# Recognition of a DUF4300 family protein by a helical minibinder

The surface covered by the binder was a largely hydrophobic stretch of β-strands, flanked by a helix and by loops carrying several arginines. It belongs to a DUF4300 family protein from Bacillota, of which the sequence shown may be a single domain. All structures and binding outcomes described here were computed, and none was measured.

Target sequence: MDEETLKADPKALGGSSLNDFRALYASMKAEDSTEVGRHVRTVQAQWRKRGVSFRDSERIRLITVFFHDKPTEEGSLLFVGHVGVLLCAEDGTLYFVKKVAFQEPYRPLRFTDRTALSDYLMGKYDISWRQDTARPFIMENDTLMEGWRPCAENKGSVPQQYYHTIKR

Starting binder, 74 residues: EESSRSSELQQLLFFLAVSFLLRGTPEELEEFFKPLIKLVSSKNYEETIESVLKSFSFDSDDFSEFFDFFFESR

Backbone model:
């Protein structure tokens, strides 16, 4: 055992995290369905089977964007396309930390509520041109993000200060 | 190089967040959340995030393997 890895117990991780990441990220076989609810249940079942379980916290959550792909006509696949960390302030403000672009520094984005965050993510990633696949969907830990909806159903959802934050 | 360092810090943030969310205690999550929420609400995010993240212990080999895994086009 690596004794130096375990010296700071309150801030130390309790074992190897690499296998947890592999279990989280591994793609999943899925039904040939356009219904997001079915895919959410697939993700939940697969994560449970793989031993992926999130600690209950109202303050910090993992955000994952899943995509439905059909690499062959006989099979559907779910995969993680994008990730970020959600921080929930006491006053209800949401801060989302993700990679903005390859050549730009990571920086937090600010949202008033989950619908605004979901609409922002769907605006970036719901560019489906395959009628036989489900829309991208957003998991907050192991549940579908509240306020998730297809891009065609959102209008004008832009984070307050979004342009100011991105300008740099 | 600057973009690579910023990307590495965000990968570390993500690595720590997932590690604590999957394996942490409520106390560990609180100790992780507190400095981060103060940091993200400030204008000095990039200047101070490195010191916050480095205050947490982690297996450097695990992070290195995670960084290699995560960097592959996703």
């Amino acid at each position: 055992m690596d004794e130096e890895t375990l010296k700071a117990d309150p801030k130390a991780l309790g074992g190897s995290s690499l296998n947890d990441f592999r279990a989280l990220y591994a793609s999943m076989k899925a039904e040939d369905s356009t219904e997001v609810g079915r895919h959410v249940r697939t993700v939940q079942a697969q994560w449970r089977k793989r031993g992926v379980s999130f600690r209950d916290s109202e303050r910090i959550r993992l955000i994952t964007v899943f995509f439905h792909d059909k690499p062959t006509e006989e099979g559907s696949l779910l995969f993680v396309g994008h990730v970020g960390v959600l921080l929930c302030a006491e006053d209800g403000t949401l801060y989302f930390v993700k990679k903005v672009a390859f050549q730009e520094p990571y920086r937090p984005l600010r949202f008033t509520d989950r619908t605004a965050l979901s609409d922002y993510l769907m605006g970036k990633y719901d560019i489906s041109w395959r009628q036989d696949t489900a829309r991208p969907f957003i998991m907050e830990n192991d549940t579908l993000m509240e306020g998730w909806r297809p891009c065609a159903e959102n209008k004008g959802s832009v984070p307050q200060q979004y342009y100011h934050t991105i300008k740099r | 190089e600057e973009s690579s360092r910023s990307s590495e810090l965000q990968q570390l943030l993500f690595f720590l967040a997932v590690s604590f969310l999957l394996r942490g205690t409520p106390e560990e999550l609180e100790e992780f959340f507190k400095p981060l929420i103060k940091l993200v609400s400030s204008k000095n995010y990039e200047e101070t995030i490195e010191s916050v993240l480095k205050s947490f212990s982690f297996d450097s080999d695990d992070f290195s393997e995670f960084f290699d895994f995560f960097f592959e086009s996703r």

In the starting model, the binder's first helix lay across target V85, V97, L62 and F21. Its second helix ran along target I60, L87 and Y95, its third reached the loop around target Y106, and its fourth met the target helix from S16 to Y25. Each variant was made from the best design so far, called the reference, and compared with it.

## 1. F33Y

Swapping in F33Y gave a binder predicted to be stronger. In the binder's second helix, F33 had packed against target R59, L87 and C88. Tyrosine gave up L87, kept the other two contacts and formed a hydrogen bond to the backbone of C88, while binder F14 picked up target F21. The added hydroxyl probably helped by reaching a polar partner without sacrificing the aromatic ring. This variant became the reference.

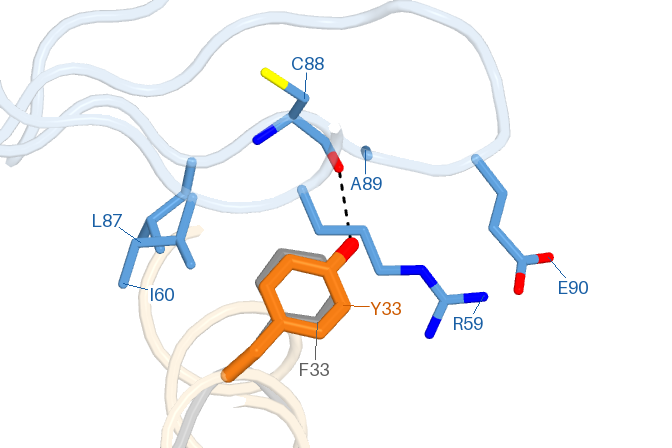
Binder mutation F33Y near target R59, L87 and C88, with the old side chain in gray, the new one in orange and target residues in blue. Throughout, dashed lines are the polar contacts of just the one model drawn; some don't hold up in repeat predictions, and the text doesn't count them.

## 2. L22Y

The L22Y variant had a lower predicted affinity than the reference. Near the end of the binder's first helix, L22 had packed against target D20 and F54, with a backbone hydrogen bond to R55. Tyrosine lost the F54 and R55 contacts, instead packing against D20, V52 and S53 and hydrogen-bonding to the D20 backbone. Binder V18 and I37 also lost target L62 and L87, respectively, although binder F14 gained target G84 and V85. The new contacts apparently did not repay those surrendered, and leucine was retained.

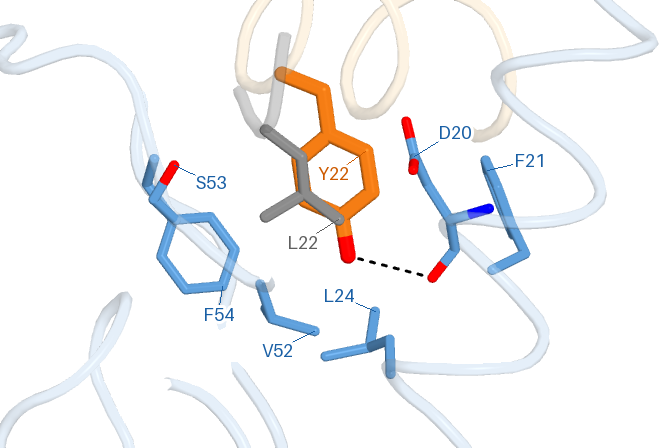
L22Y beside target D20, V52, S53 and F54.

## 3. L29V/E30Y

With L29V/E30Y, the modelled affinity fell sharply. In the second helix, binder L29 had rested on target I60 and E30 had formed a salt bridge with target R59. The variant adopted a different pose, with V29 against target F21 and Y30 against S16, S17, L18 and F21, hydrogen-bonded to the S16 backbone. Shortening a hydrophobic side chain and removing a charge pair may each have undermined the original placement, but their effects could not be separated. Neither mutation was kept.

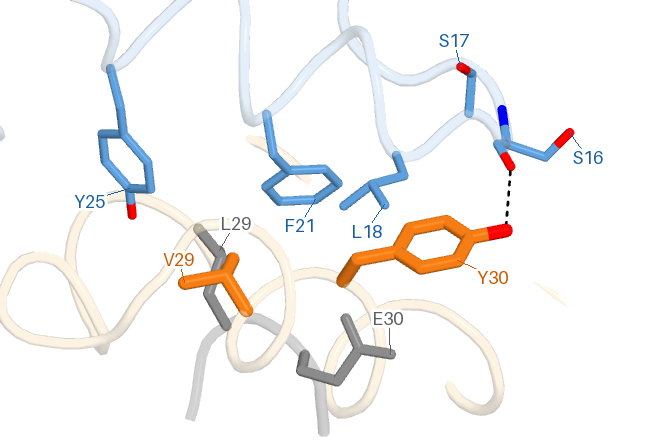
L29V/E30Y near target S16, S17, L18 and F21, with the old binder laid onto the new pose.

## 4. P26D

The P26D variant's computed affinity was higher than that of the reference. P26, at the start of the binder's second helix, had made no persistent target contact, whereas aspartate formed a salt bridge with target R55. Binder L29 now also packed against R55 and binder E46 paired with target R107, though the backbone hydrogen bond from binder L22 to R55 was lost. The likely benefit was a carboxylate placed beside an available arginine, and aspartate is also well suited to a helix N-terminus. The reference now carried P26D/F33Y.

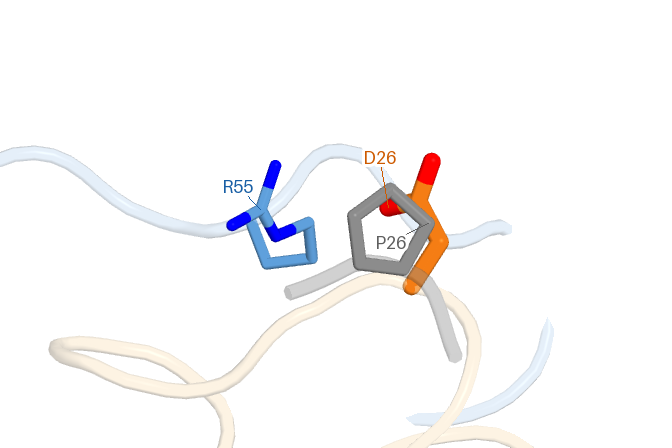
P26D beside target R55.

## 5. K34D

Introducing K34D left the binder weaker in the prediction. K34, in the second helix, had no stable partner on the target, and aspartate only grazed target R59. An acid near an arginine therefore did not guarantee a salt bridge. The contacts did not explain the decline, although aspartate's low helix propensity may have contributed. Lysine stayed.

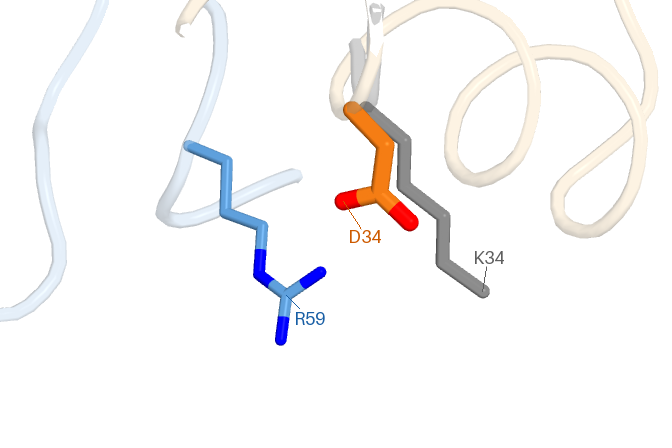
K34D near target R59.

## 6. L36K/E46D

For L36K/E46D, predicted affinity decreased greatly. Binder L36, in the second helix, had packed against target L87, and E46, in the third, had lain against target R107 and formed a salt bridge with it. The variant could not be placed reliably on the target, so no new contacts could be assigned. A charge facing a hydrophobic strand and an acid with shorter reach were both plausible liabilities. The pair was discarded.

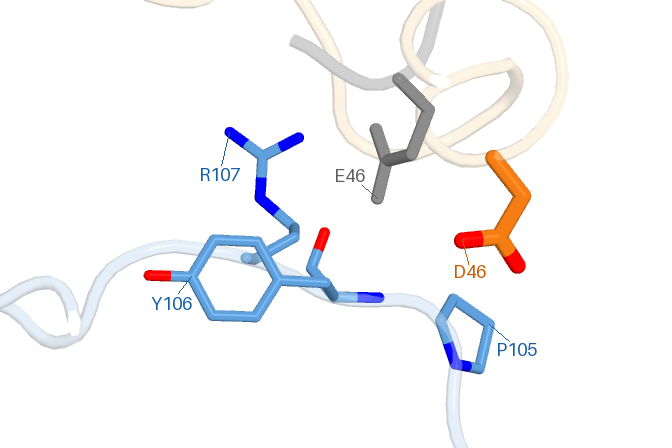
E46D near target P105, Y106 and R107, with the variant laid onto the earlier design's pose.

## 7. F15I

When the binder was modified by F15I, its computed affinity dropped steeply. F15, in the first helix, had packed against target F21, and isoleucine still did so. Binder S19 gained contacts with target L13, G14 and S16, while the bonds from binder R23 to target S16 and from binder E46 to target R107 disappeared. Contact with F21 was evidently not sufficient: a β-branched aliphatic side chain may have fitted it less well than a flat ring. Phenylalanine was retained.

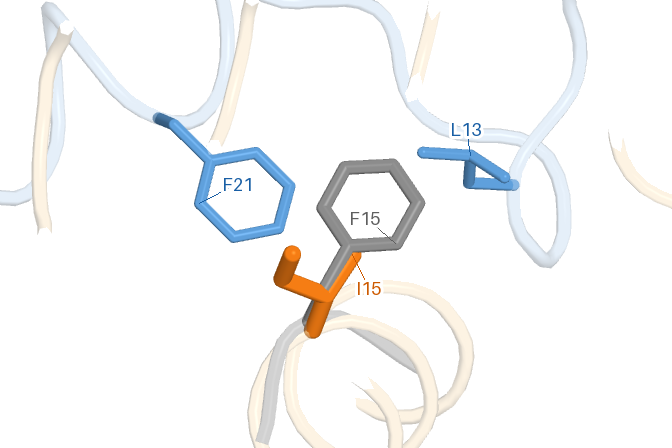
F15I beside target L13 and F21.

## 8. F20I/F71Y

Compared with the reference, F20I/F71Y appeared in the model to bind less tightly. Binder position 20, in the first helix, touched target L13 before and after, and position 71, in the C-terminal loop, had no lasting target contact in either form. The pose nevertheless shifted. Binder L29 reached target S57 and binder R74 reached target F102, while binder R23 lost its hydrogen bond to target S16. These changes singled out neither mutation as the cause, and both were dropped.

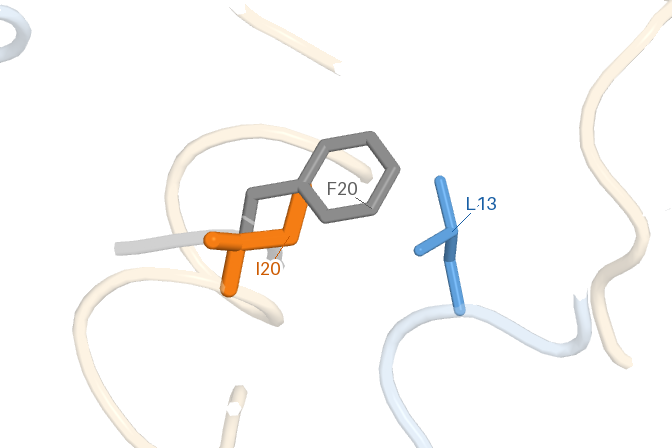
F20I beside target L13.

## 9. L13R/F70M

Substituting L13R/F70M produced a far weaker predicted binder. Binder L13, in the first helix, had packed against target V97, and F70, in the C-terminal loop, against target F21 and Y25. Neither replacement held a contact. As the pose shifted, binder S7 and Q10 gained contacts at target F102 and Y106, but binder F14, A17 and L36 lost target L62, V85 and L87, respectively. Arginine is a poor match for a valine surface and methionine lacks a ring, so either could have loosened the hydrophobic interface. The reference was unchanged.

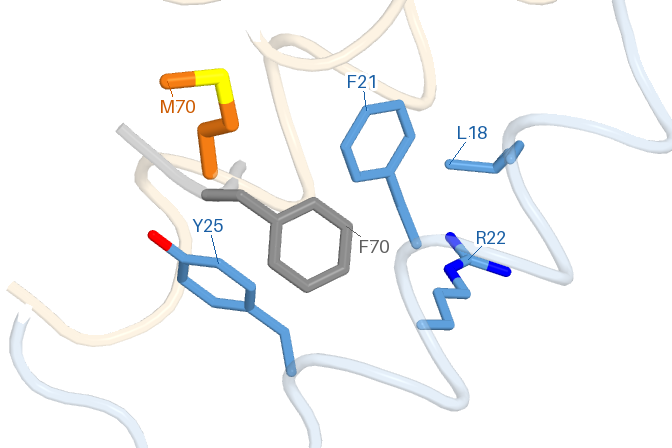
F70M near target L18, F21, R22 and Y25.

## 10. F32A

Variant F32A showed a large decrease in modelled affinity. F32, in the second helix, had covered target I60, with which alanine kept no steady contact. The pose shifted, and although binder Y33 gained target L87, the first helix suffered: binder L13, F14 and A17 lost target V97, L62 and V85, respectively. Such distant losses suggested that the ring helped to seat the binder as a whole. F32 was kept.

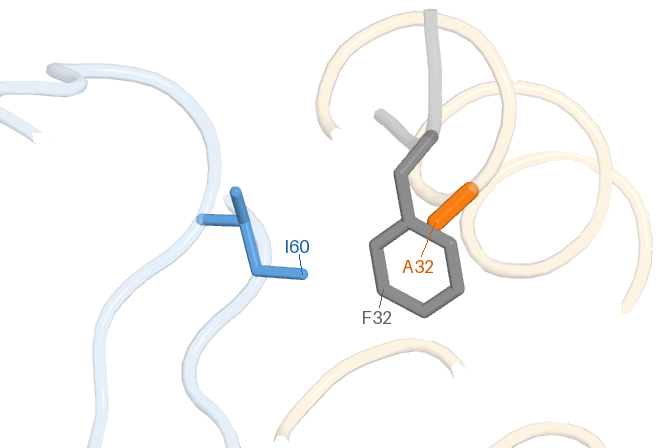
F32A beside target I60.

## 11. E46I

On mutation of the binder by E46I, predicted affinity fell. The third-helix glutamate had supplied both packing and a salt bridge to target R107. Isoleucine packed against target Y106 instead, and binder R23 lost its packing against target D20. A hydrophobic contact seemed a poor exchange for the charge pair at this loop, and glutamate remained.

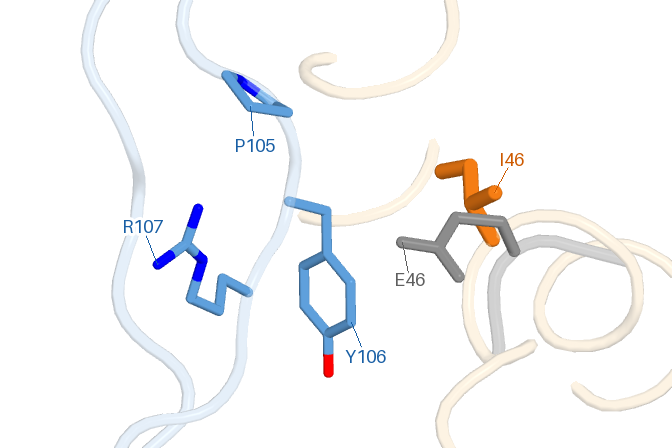
E46I beside target P105, Y106 and R107.

## 12. K43Y

The K43Y variant's expected affinity was lower than the reference's. Position 43, in the loop between the binder's second and third helices, made no sustained target contact as lysine or as tyrosine. Only the hydrogen bond from binder R23 to target S16 was lost, which left the result without a clear structural explanation. The mutation was not carried forward.

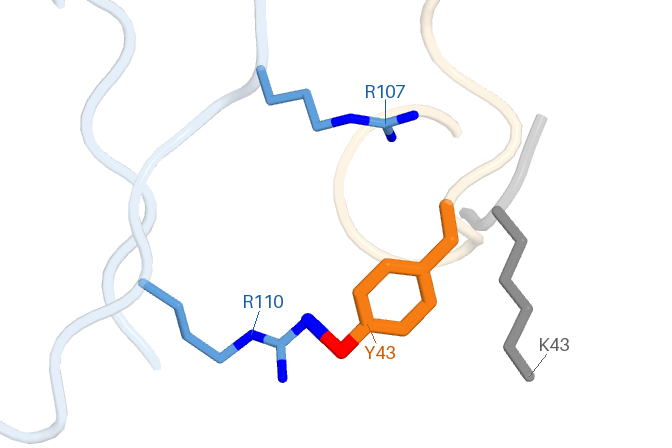
K43Y with target R107 and R110.

## 13. F32V

Swapping in F32V made the binder much weaker by prediction. Valine only brushed target I60, against which phenylalanine had packed, and the pose again shifted. Binder L22 gained target F21 and binder Y33 gained target L87, but binder L13 lost target V97 and binder F14 lost target L62 and V83. Together with F32A, this implied that hydrophobic character alone was inadequate and that the position needed bulk and reach. Phenylalanine was again retained.

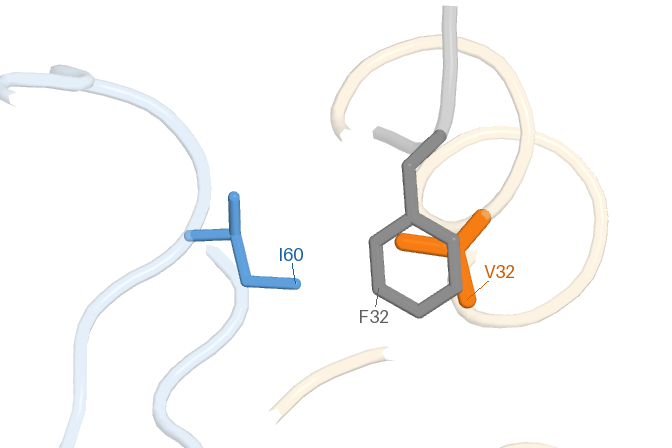
F32V beside target I60.

## 14. L22W

For L22W, computed affinity roughly matched that of the reference. Binder L22 had packed against target D20 and F54. Tryptophan kept D20, exchanged F54 for G51, V52 and S53, and hydrogen-bonded to the G51 backbone. Binder R23 lost its hydrogen bond to target S16 and its packing against D20. Gains and losses apparently balanced, which suggested that neither ring size nor loss of F54 alone accounted for the earlier tyrosine result. The reference kept leucine.

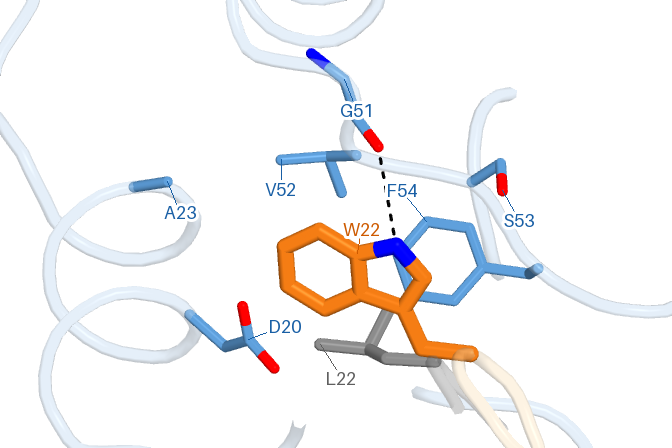
L22W beside target D20, G51, V52, S53 and F54.

## 15. D62E/F66T

With D62E/F66T, both in the binder's fourth helix, predicted affinity rose. In the reference, D62 had only skimmed target G14 to S17. Glutamate packed against S17 and hydrogen-bonded to both its side chain and its backbone, while threonine preserved the contact that F66 had made with target F21. The extra methylene plausibly brought the carboxylate within reach, but neither mutation was tested alone. The bond from binder R23 to target S16 was lost here too, so it appeared dispensable. Both mutations entered the reference.

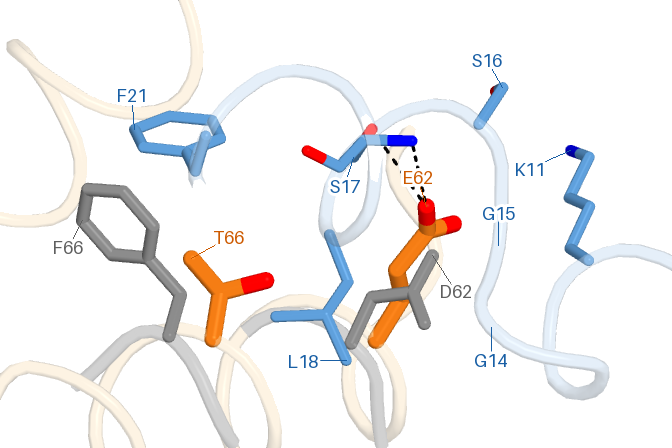
D62E/F66T beside target G14, G15, S16, S17 and F21.

## 16. F15I

On this updated reference, the modelled affinity of F15I was far lower. Binder F15 had packed against target S17 and F21, and isoleucine kept only F21. The pose shifted: binder Q10 and S19 gained target V100 and S17, respectively, but binder F14 lost target Y25 and binder E46 lost both its contacts with target R107. A large predicted penalty in two backgrounds supported a preference for the aromatic ring, and F15 stayed.

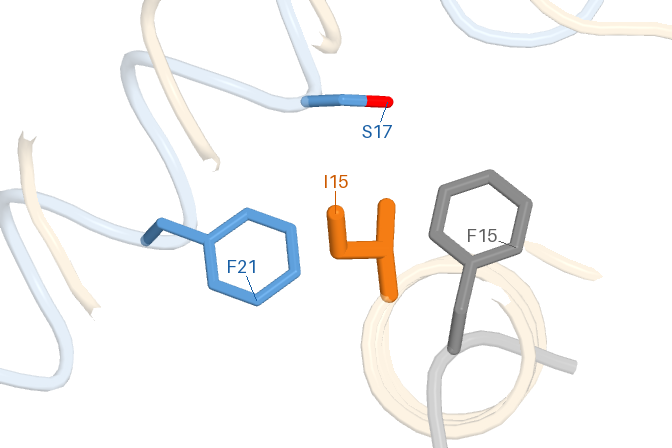
F15I beside target S17 and F21.

## What the target favored

The best design was variant 15, carrying P26D/F33Y/D62E/F66T. It was predicted to bind far better than the starting design, with a confidently modelled interface.

Final binder: EESSRSSELQQLLFFLAVSFLLRGTDEELEEFYKPLIKLVSSKNYEETIESVLKSFSFDSDEFSETFDFFFESR

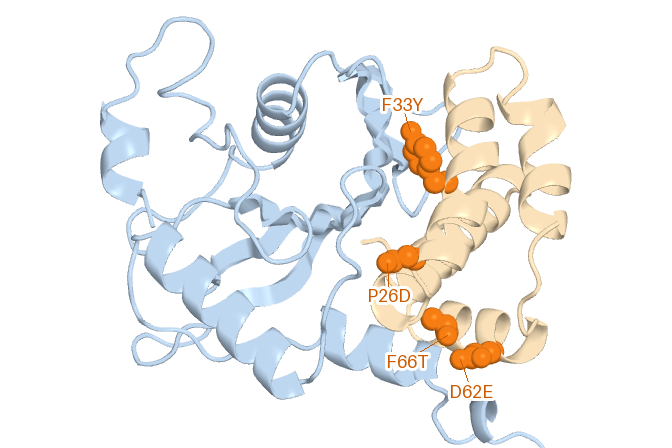
The final complex, with the target in pale blue, the binder in pale orange and side chains that differ from the start as orange spheres.

The predictions favored a hydrophobic centre built from the binder's first two helices. The clearest preferences were for phenylalanine at binder position 15, against target F21, and at position 32, against target I60. Binder F14 spanned target F21, Y25, L62 and V83, while binder L13, A17, L21, L36, I37 and V40 covered the strands and F70 met the target helix. These positions were either untested or changed only in pairs, so the case for keeping them nonpolar rested mainly on their contacts.

Around that centre, the models favored polar groups with a definite partner: acids at binder positions 26, 30 and 46 facing target R55, R59 and R107, and tyrosine at 33 reaching the backbone of target C88. Glutamate at binder position 62, bonded to target S17, was favored in combination with threonine at 66. Binder position 22 accepted leucine or tryptophan more readily than tyrosine.

The predictions argued against smaller aliphatic residues at binder positions 15 and 32, and against trading away the salt bridge at 46. They also disfavored an acid at 34 and a ring at 43, neither of which found a firm partner, and, on the evidence of paired mutations only, positive charges at 13 and 36 facing the hydrophobic strands.